# Notebook: a nanobody on a phosphopantetheinyl transferase domain

The binder, a nanobody, covered a mixed surface of its target, a 4'-phosphopantetheinyl transferase domain-containing protein from Eubacteriales: greasy strand residues, the end of a helix, and a loop carrying charge. Enzymes of this family attach the phosphopantetheine arm to carrier proteins. Every structure here was modelled, and every change in binding was computed from predicted interfaces; nothing was measured.

Target sequence: MKVLLVTSSLSNRSSHTLLRQGAGVYLGKDPVTEPLAFGQWGKPYFPAFPQLHFSITHSGDTWMCAFGDAPLGLDYQVSRSCRKEALSRRFFHPLEQEYLKTHPDAFFPLWSAKESYIKYTGRGLSQGLPTFSLVDEKGAFPCFSGLHLSLLPAPLGHGLCLCTPQAVSQLAYFTLPGADGGKD

Starting binder sequence: QVQLVESGGGLVQAGGSLRLSCAASGFINRINRMGWYRQAPGKEREFVAAIGWFGDYTYYADSVKGRFTISRDNAKNTVYLQMNSLKPEDTAVYYCAVRVVGGGDSRGRGVYWGQGTQVTVSS

This is the structural model for those sequences.
Amino acid sequence: MKVLLVTSSLSNRSSHTLLRQGAGVYLGKDPVTEPLAFGQWGKPYFPAFPQLHFSITHSGDTWMCAFGDAPLGLDYQVSRSCRKEALSRRFFHPLEQEYLKTHPDAFFPLWSAKESYIKYTGRGLSQGLPTFSLVDEKGAFPCFSGLHLSLLPAPLGHGLCLCTPQAVSQLAYFTLPGADGGKD
Amino acid sequence: QVQLVESGGGLVQAGGSLRLSCAASGFINRINRMGWYRQAPGKEREFVAAIGWFGDYTYYADSVKGRFTISRDNAKNTVYLQMNSLKPEDTAVYYCAVRVVGGGDSRGRGVYWGQGTQVTVSS
């Protein structure tokens, strides 16, 4: 499938303002003004454009959205100080916990991959993150049957992952300008 | 900035065909949309066609649907307008337009126009 990854800084703008601009780029329109609706678990969509699928992620001032013609999930995890061992016991499968003992730089990449899957489903996880593993018994990562998990370029220790139902045939990047209208 | 170079205009008999091209140069990462507009003498500029990023979404004015086809080549940053079954009422100056993404209201701001190319359809 074809995917457009739109990036920007929030810079005191709303996430939905940037979403509407990025959707316009993808569709070849002005910024989308039609109403948003929300799925049962809060995933936004445009009823006026039923083939338009997107997934929003942001961390700090960094905003990103992936657009495509099939369901997808995107998650960005900025590397940060946290209680990694406690978080691993709560949110990671036992196989993933073992993997992280020898691959500590995979903590946020793995988190972003698991969250990208949840966002792809648009239903939330009733069973929680520990109930499935992206690591197999051989320690291969990412590994998840029937889906395409793409680890996208990110700073060391950060995680950026895209979950799609089909292989990504084209990945295009588009930068929305910052609030100053052209500082790039 | 974005610079637009248009080509392909001219004089054609009714029922004929022309292909317009518009090559965008400069900062392509800021181009929000690419499209065609036209202005007949004494009339306001009107929308003709627009195309989405991957080319899967196309939009046409009702007056040109089924006769005109918009396409793009992202490797060349070029948009095309194939005009078939031309009519005398298609006579106008045709403008390539790109919108560059900016903050706030982008209508009337951050739009770049080509210089236009004359299309004349004789009866």

Residues are numbered sequentially along each chain, not by an antibody scheme. In the starting model, binder Trp53 and Phe54 lay over the target's strand residues Lys2, Val3, Leu4 and Ala172. Binder Tyr57 and Tyr59 sat near the helix end at Tyr26 and Leu27, and Arg99 paired with Asp30 in the following loop. Binder Asp56 formed a salt bridge with Lys2 but lay close to the like-charged Asp69. This design was the first reference.

## CDR2 over the helix end

The first mutant carried glycine 52 to serine and aspartate 105 to serine, and it was predicted to outperform the reference. Gly52 had made only slight contact with the target's helix end, whereas Ser52 packed against Leu27. Residue 105 had no lasting target contact before or after. The pose shifted: binder Arg30 gained a hydrogen bond to the backbone of Thr175, while Tyr57 lost its hydrogen bond to Asp69. The added contact at Leu27 may have helped, but the two mutations were not separated. Both were carried forward in the new reference.

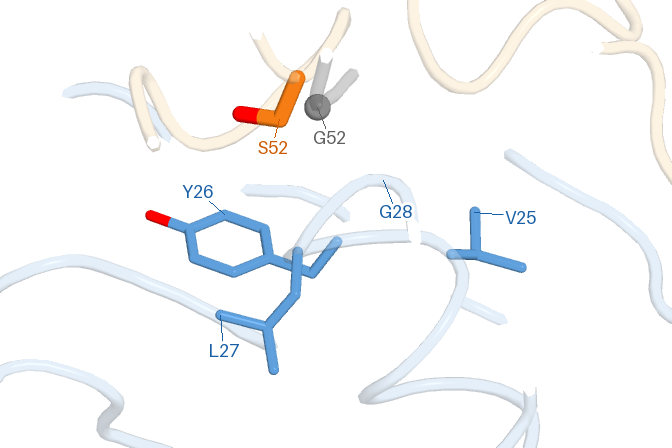
Close-up of glycine 52 to serine, with the old side chain in gray, the new one in orange and target residues Val25, Tyr26, Leu27 and Gly28 in blue. Here and below, any dashes link polar atoms that lie close in one sampled model; the discussion ignores those that don't recur across predictions.

Next came serine 52 to alanine with tyrosine 57 to arginine, a mutant predicted to associate far less readily than the reference. Ala52 kept only faint contact where Ser52 had packed on Leu27. Arg57 still lay against Tyr26 and Leu27 and even gained a salt bridge with Asp69. Elsewhere, Arg30 lost its bond to the Thr175 backbone and Asn32 its packing on Val25. The new charge pair evidently did not offset the combined cost, perhaps because an aromatic ring had been lost. The reference stood.

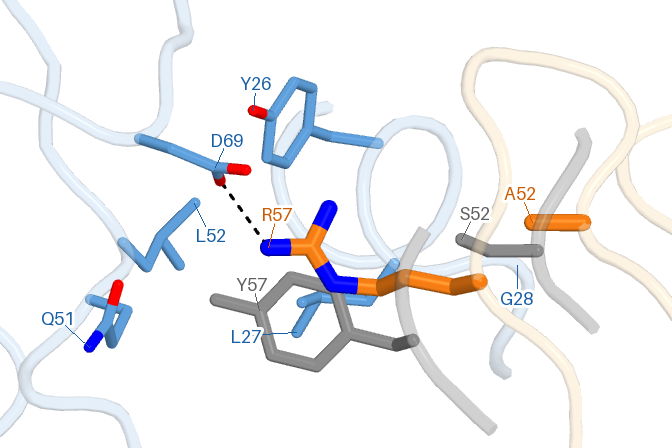
Close-up of serine 52 to alanine and tyrosine 57 to arginine, near target residues Tyr26, Leu27 and Asp69.

For asparagine 32 to tyrosine with serine 52 to isoleucine, the expected consequence for complex formation was a large loss. Tyr32 kept the contacts of Asn32 with Val25 and Gly28 and its hydrogen bond to the Lys29 backbone, and added packing on Lys29 and Phe174. Ile52 moved from Leu27 to Gly28. The pose shifted, and Arg30 lost its bond to the Thr175 backbone. The bulkier, greasy residue at 52 may have fitted poorly, but the pairing left that open. Neither mutation was kept.

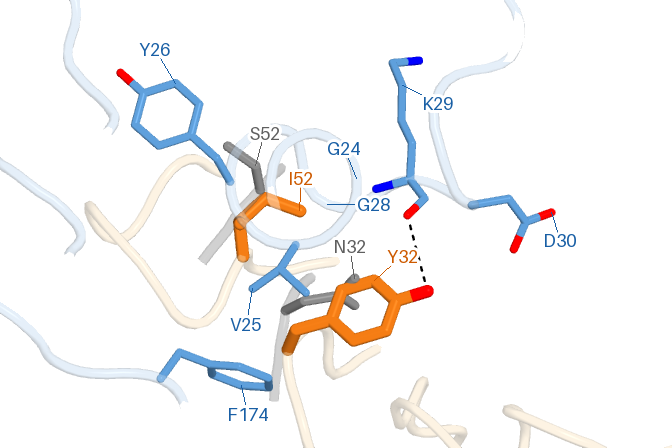
Close-up of asparagine 32 to tyrosine and serine 52 to isoleucine, near target residues Val25, Gly28, Lys29 and Phe174.

The binder bearing serine 52 to tyrosine and tyrosine 59 to valine was predicted to fall far short of the reference. In the reference, Tyr59 made a hydrogen bond to the Leu27 backbone and packed on Lys29. The mutant's placement was too uncertain for its own contacts to be read. Valine has no hydroxyl with which to replace that bond, a plausible cost, though the much larger residue at 52 may also have contributed. The reference was unchanged.

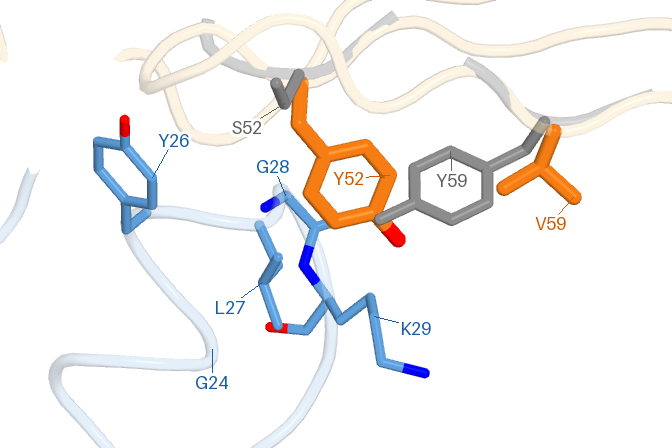
Close-up of serine 52 to tyrosine and tyrosine 59 to valine, laid onto the earlier design's pose near target residues Tyr26, Leu27 and Lys29.

Asparagine 29 to serine was then combined with serine 52 to asparagine, and the model expected this mutant to associate far less readily than the reference. Asn29 had only grazed Phe174, while Ser52 had packed on Leu27. No trustworthy pose emerged for the mutant, so the old contacts alone could not explain the size of the drop. Both mutations were set aside.

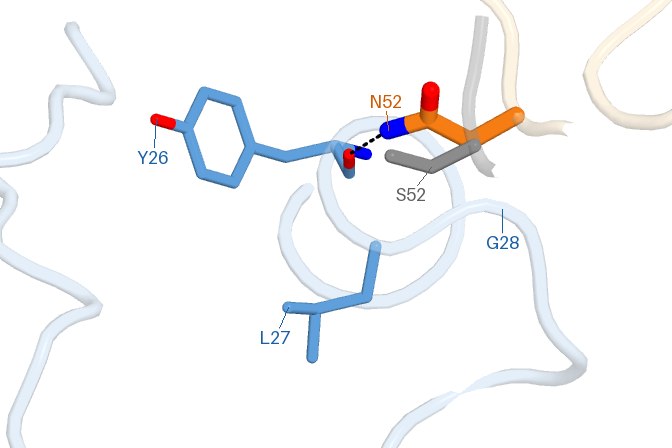
Close-up of serine 52 to asparagine, near target residues Tyr26, Leu27 and Gly28.

## From Lys2 back to the helix

With asparagine 29 to isoleucine and aspartate 56 to leucine, the predicted effect on complex formation was a large loss. Asp56 had held a salt bridge with Lys2; Leu56 only brushed that residue. Ile29 made no lasting contact, and Arg30 lost its bond to the Thr175 backbone. An uncharged leucine cannot pair with a lysine, which probably mattered, although the change at 29 was not tested apart from it. The reference kept Asn29 and Asp56.

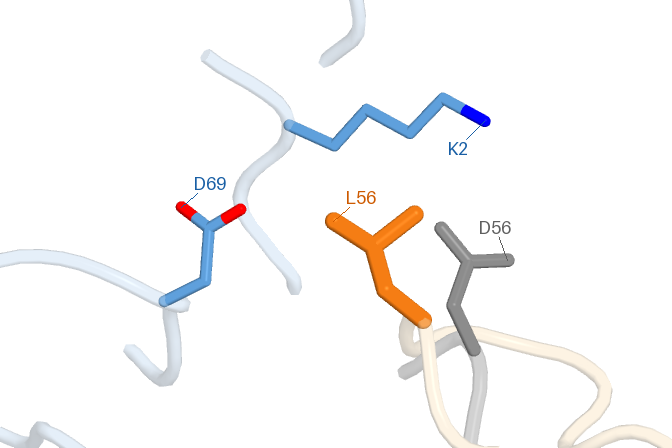
Close-up of aspartate 56 to leucine, near target residues Lys2 and Asp69.

Tyrosine 59 to threonine was a single mutation, and its binder was predicted to underperform the reference by a wide margin. Tyr59 had joined a hydrogen bond to the Leu27 backbone with packing on Lys29. The mutant's pose could not be trusted, so its replacement contacts were unknown. Threonine keeps a hydroxyl but is shorter and has no ring, so the lost aromatic bulk was a likely cause. Tyr59 stayed.

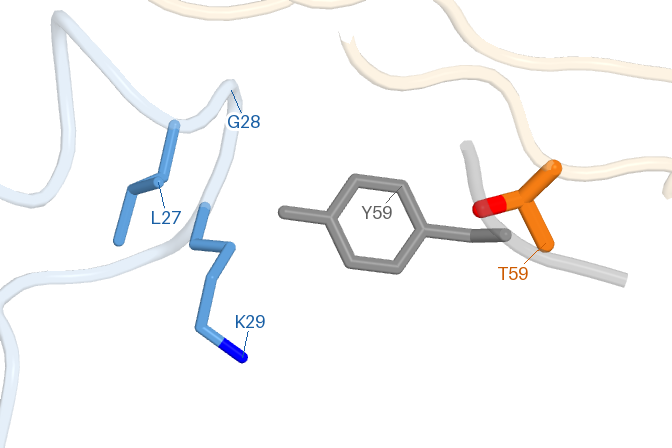
Close-up of tyrosine 59 to threonine, near target residues Leu27, Gly28 and Lys29.

Tyrosine 57 to glutamine, also tested alone, gave a mutant predicted to associate far less readily than the reference. Tyr57 had packed on both Tyr26 and Leu27, whereas Gln57 made only a light contact with Leu27. The pose shifted, costing Arg30 its bond to the Thr175 backbone and Tyr59 its packing on Lys29. A polar, non-aromatic side chain probably suited this greasy patch less well. Tyr57 was retained.

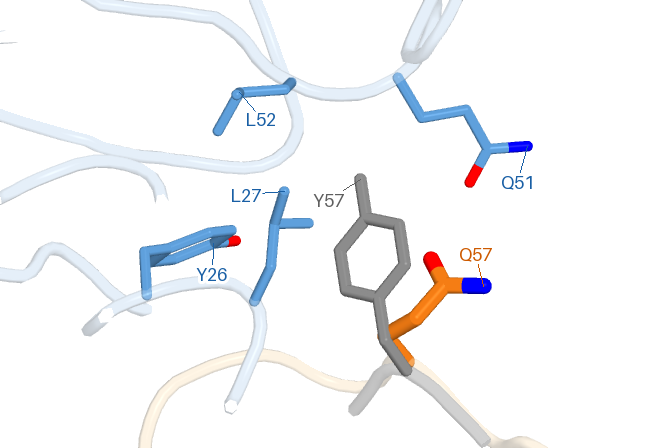
Close-up of tyrosine 57 to glutamine, near target residues Tyr26 and Leu27.

For serine 52 to leucine by itself, the computed consequence for complex formation was a large loss. Ser52 had packed on Leu27, and a greasy leucine might have seemed a natural partner there. The model, however, found no dependable placement for the mutant. Leucine's extra bulk may have been hard to accommodate, but no contacts were available to confirm it. Ser52 remained in the reference.

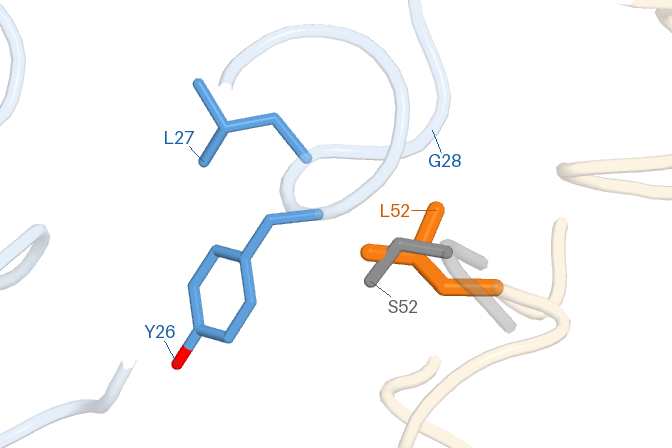
Close-up of serine 52 to leucine, near target residues Tyr26, Leu27 and Gly28.

## The loop at Lys29 and Asp30

The binder bearing serine 52 to glutamine and arginine 99 to leucine was predicted to perform far below the reference. Arg99 had formed a salt bridge with Asp30, packed on Lys29 and Asp30, and made a hydrogen bond to the Lys29 backbone. The mutant's pose was unreliable, but leucine has no charge to offer Asp30, a probable cost. The share due to Gln52 could not be told. The reference was left as it was.

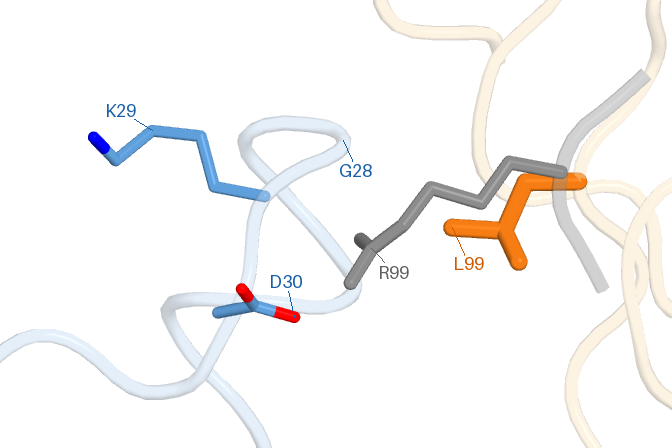
Close-up of arginine 99 to leucine, laid onto the earlier design's pose near target residues Gly28, Lys29 and Asp30.

Asparagine 32 to phenylalanine was paired with glycine 103 to serine, and this mutant was predicted to associate more readily than the reference. Phe32 kept the packing on Val25 and Gly28 and added Phe174, at the price of Asn32's hydrogen bond to the Lys29 backbone. Arg30 also lost its bond to the Thr175 backbone. Residue 103 had no stable target contact in either form. The ring's greasy contact with Val25 and Phe174 may have outweighed the lost bonds, though Ser103 was never tested apart from it. Both mutations entered the new reference.

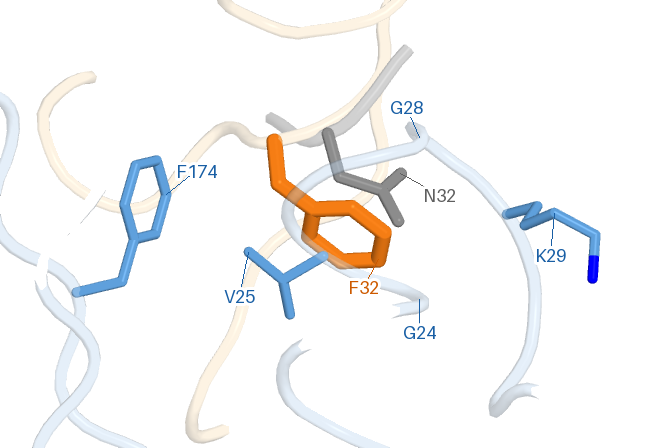
Close-up of asparagine 32 to phenylalanine, near target residues Val25, Gly28, Lys29 and Phe174.

With serine 52 to alanine and tyrosine 57 to leucine, complex formation was expected to suffer a plain loss. In the current reference Ser52 only skimmed the helix end, and Ala52 did the same. Tyr57 had packed on Tyr26 and Leu27; Leu57 kept only Leu27. The pose shifted, Arg30 gained packing on Pro177, and Phe32 gained packing on Lys29. Leucine is greasy but not aromatic, which may explain the weaker hold on Tyr26. The reference did not change.

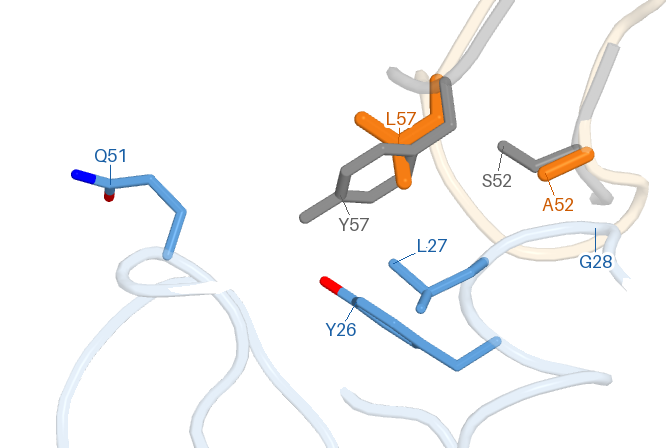
Close-up of serine 52 to alanine and tyrosine 57 to leucine, near target residues Tyr26, Leu27 and Gly28.

Serine 52 to glycine and arginine 99 to serine were tested together, and the binder was predicted to underperform the reference. Gly52 touched only Gly28, and lightly. Ser99 lost the salt bridge with Asp30, although binder Arg33 formed one with the same residue. Serine's lack of charge was a likely handicap at 99, but reverting residue 52 could have contributed as well. Ser52 and Arg99 were kept.

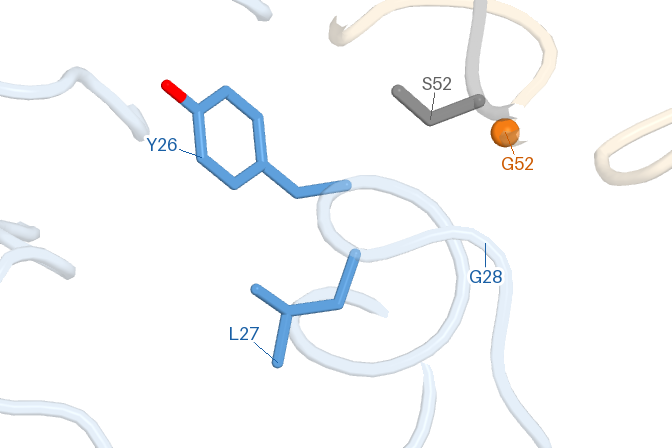
Close-up of serine 52 to glycine, near target residues Tyr26, Leu27 and Gly28.

## CDR1 beside the strand at Phe174

Isoleucine 28 to threonine, a single mutation, gave a mutant predicted to associate more readily than the reference. Residue 28 had no settled target contact in either form, so any benefit was indirect. Nearby, Arg30 gained a hydrogen bond to the Tyr173 backbone and packing on Phe174, and Val101 gained packing on Val25. Threonine is more polar than isoleucine and may suit a position off the interface better, but the contacts did not prove it. Thr28 joined the reference.

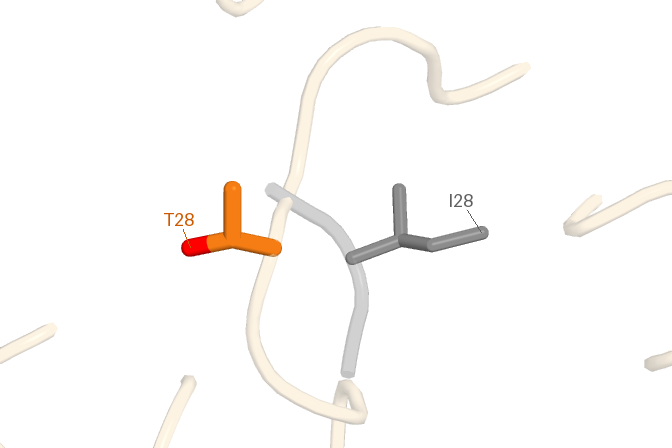
Close-up of isoleucine 28 to threonine, with the old binder laid onto the new pose and no target residue close enough to be drawn.

For phenylalanine 32 to leucine with tyrosine 57 to arginine, the predicted consequence for complex formation was a large loss. Phe32 had packed on Val25, Gly28 and Phe174, and Tyr57 on Tyr26 and Leu27. The mutant had no pose firm enough to show what replaced them. Two aromatic rings were gone at once, a reasonable suspect, but this mutant could not divide the cost between them. The reference held.

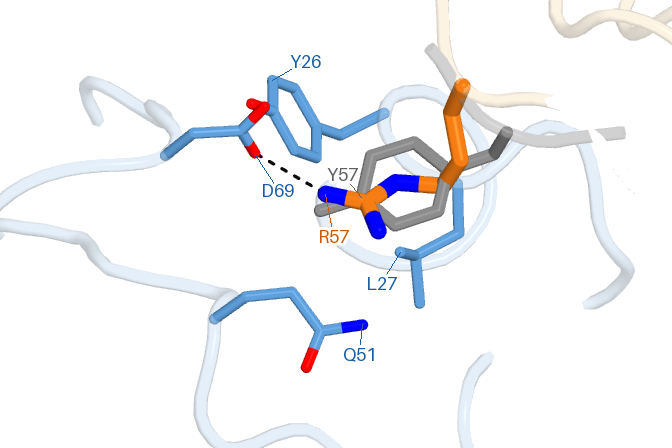
Close-up of tyrosine 57 to arginine, near target residues Tyr26, Leu27 and Asp69.

Phenylalanine 32 to leucine was then tested alone, and its binder was predicted to underperform the reference by a large margin. Leu32 kept Val25 but lost Gly28 and Phe174. The pose shifted, and Arg30 lost its bond to the Tyr173 backbone, Trp53 its packing on Phe174, and Val101 its packing on Leu176. Leucine is greasy too, so the smaller, non-aromatic side chain was the likely problem. This mutation was enough by itself for a large predicted loss, and Phe32 stayed.

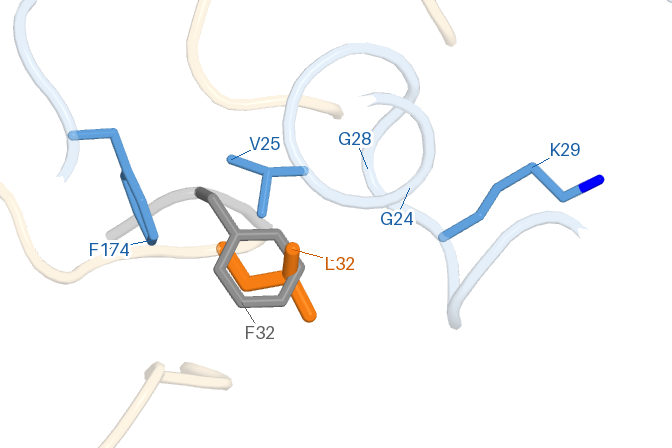
Close-up of phenylalanine 32 to leucine, near target residues Val25, Gly28, Lys29 and Phe174.

## The strand at Lys2

Aspartate 56 to tryptophan produced a mutant predicted to associate less readily than the reference. Trp56 packed on Lys2, Val3, Leu4, Tyr26 and Ala172 and made a hydrogen bond to Gln170, far more contact than Asp56 had made. It gave up the salt bridge with Lys2, however, and as the pose shifted, Arg30 and Phe32 both lost packing on Phe174. The missing negative charge probably counted against it. Asp56 was retained.

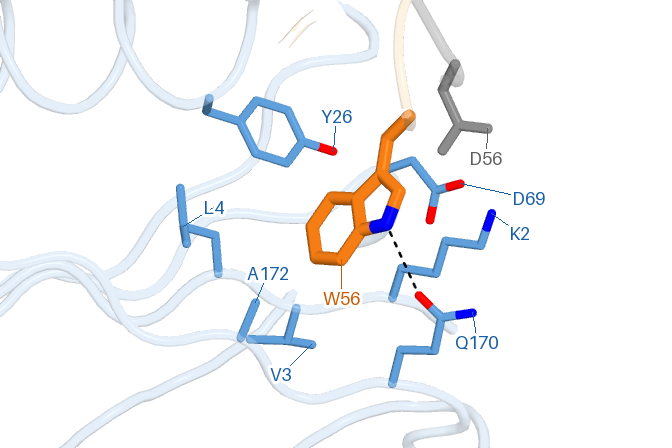
Close-up of aspartate 56 to tryptophan, near target residues Lys2, Leu4, Tyr26, Gln170 and Ala172.

With phenylalanine 54 to serine, the modelled consequence for complex formation was a loss. Phe54 had packed on Lys2, Val3, Leu4, Tyr26, Gln170 and Ala172; Ser54 offered only a hydrogen bond from its own backbone to Lys2. Trp53 turned toward Val3 and Leu4 but lost Phe174, as did Arg30. Serine is probably too small and polar to cover this greasy strand surface. Phe54 remained in the reference.

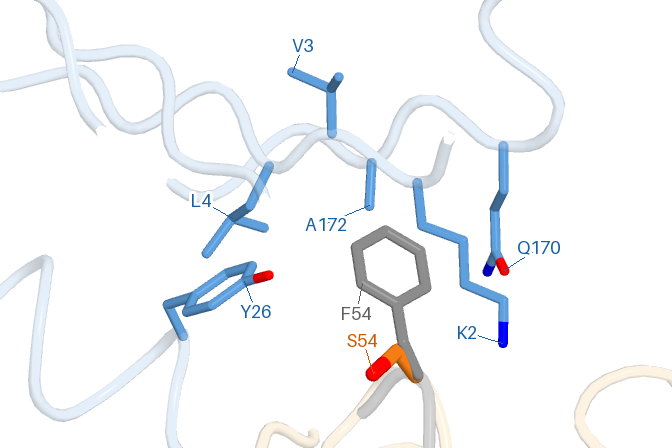
Close-up of phenylalanine 54 to serine, near target residues Lys2, Val3, Leu4, Tyr26, Gln170 and Ala172.

The best design overall was therefore the reference formed when threonine 28 was added. It carried Thr28, Phe32, Ser52, Ser103 and Ser105, and was predicted to bind far better than the starting binder.

Final binder sequence: QVQLVESGGGLVQAGGSLRLSCAASGFTNRIFRMGWYRQAPGKEREFVAAISWFGDYTYYADSVKGRFTISRDNAKNTVYLQMNSLKPEDTAVYYCAVRVVGSGSSRGRGVYWGQGTQVTVSS

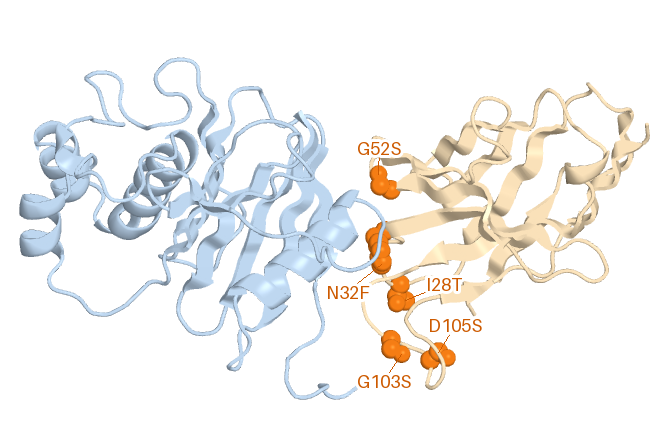
The whole final complex, with the target in pale blue, the binder in pale orange and the side chains that differ from the start as orange spheres.

## What this target wants from a binder

The predictions favored broad aromatic side chains over the greasy strand and helix end. Phe54 covered the strand from Lys2 to Leu4, and serine there was predicted to be worse. Tyr57 suited Tyr26 and Leu27: glutamine alone cost a great deal, while arginine and leucine appeared only in losing combinations. Tyr59 was favored beside Leu27; threonine alone was a large predicted loss, and valine lost in company.

At 32, phenylalanine was favored against Val25 and Phe174. It arrived with Ser103, but its replacement by leucine alone was heavily penalized. Tyrosine at 32 was tried only alongside isoleucine 52, so it remained unsettled.

Charge mattered at the edges. A negative residue at 56 was favored opposite Lys2, since even a tryptophan with many contacts was predicted to be worse. A positive residue at 99 probably suited Asp30, though both of its replacements came with changes at 52.

Position 52 favored serine. Leucine alone was a large predicted loss, and the other replacements lost only in combinations, so their individual costs were unclear. Threonine was favored over isoleucine at 28 despite touching nothing on the target. Overall, the predictions advised against trading aromatic rings for small or polar groups, giving up the charge partners of Lys2 and Asp30, or judging a mutation by its contact count alone.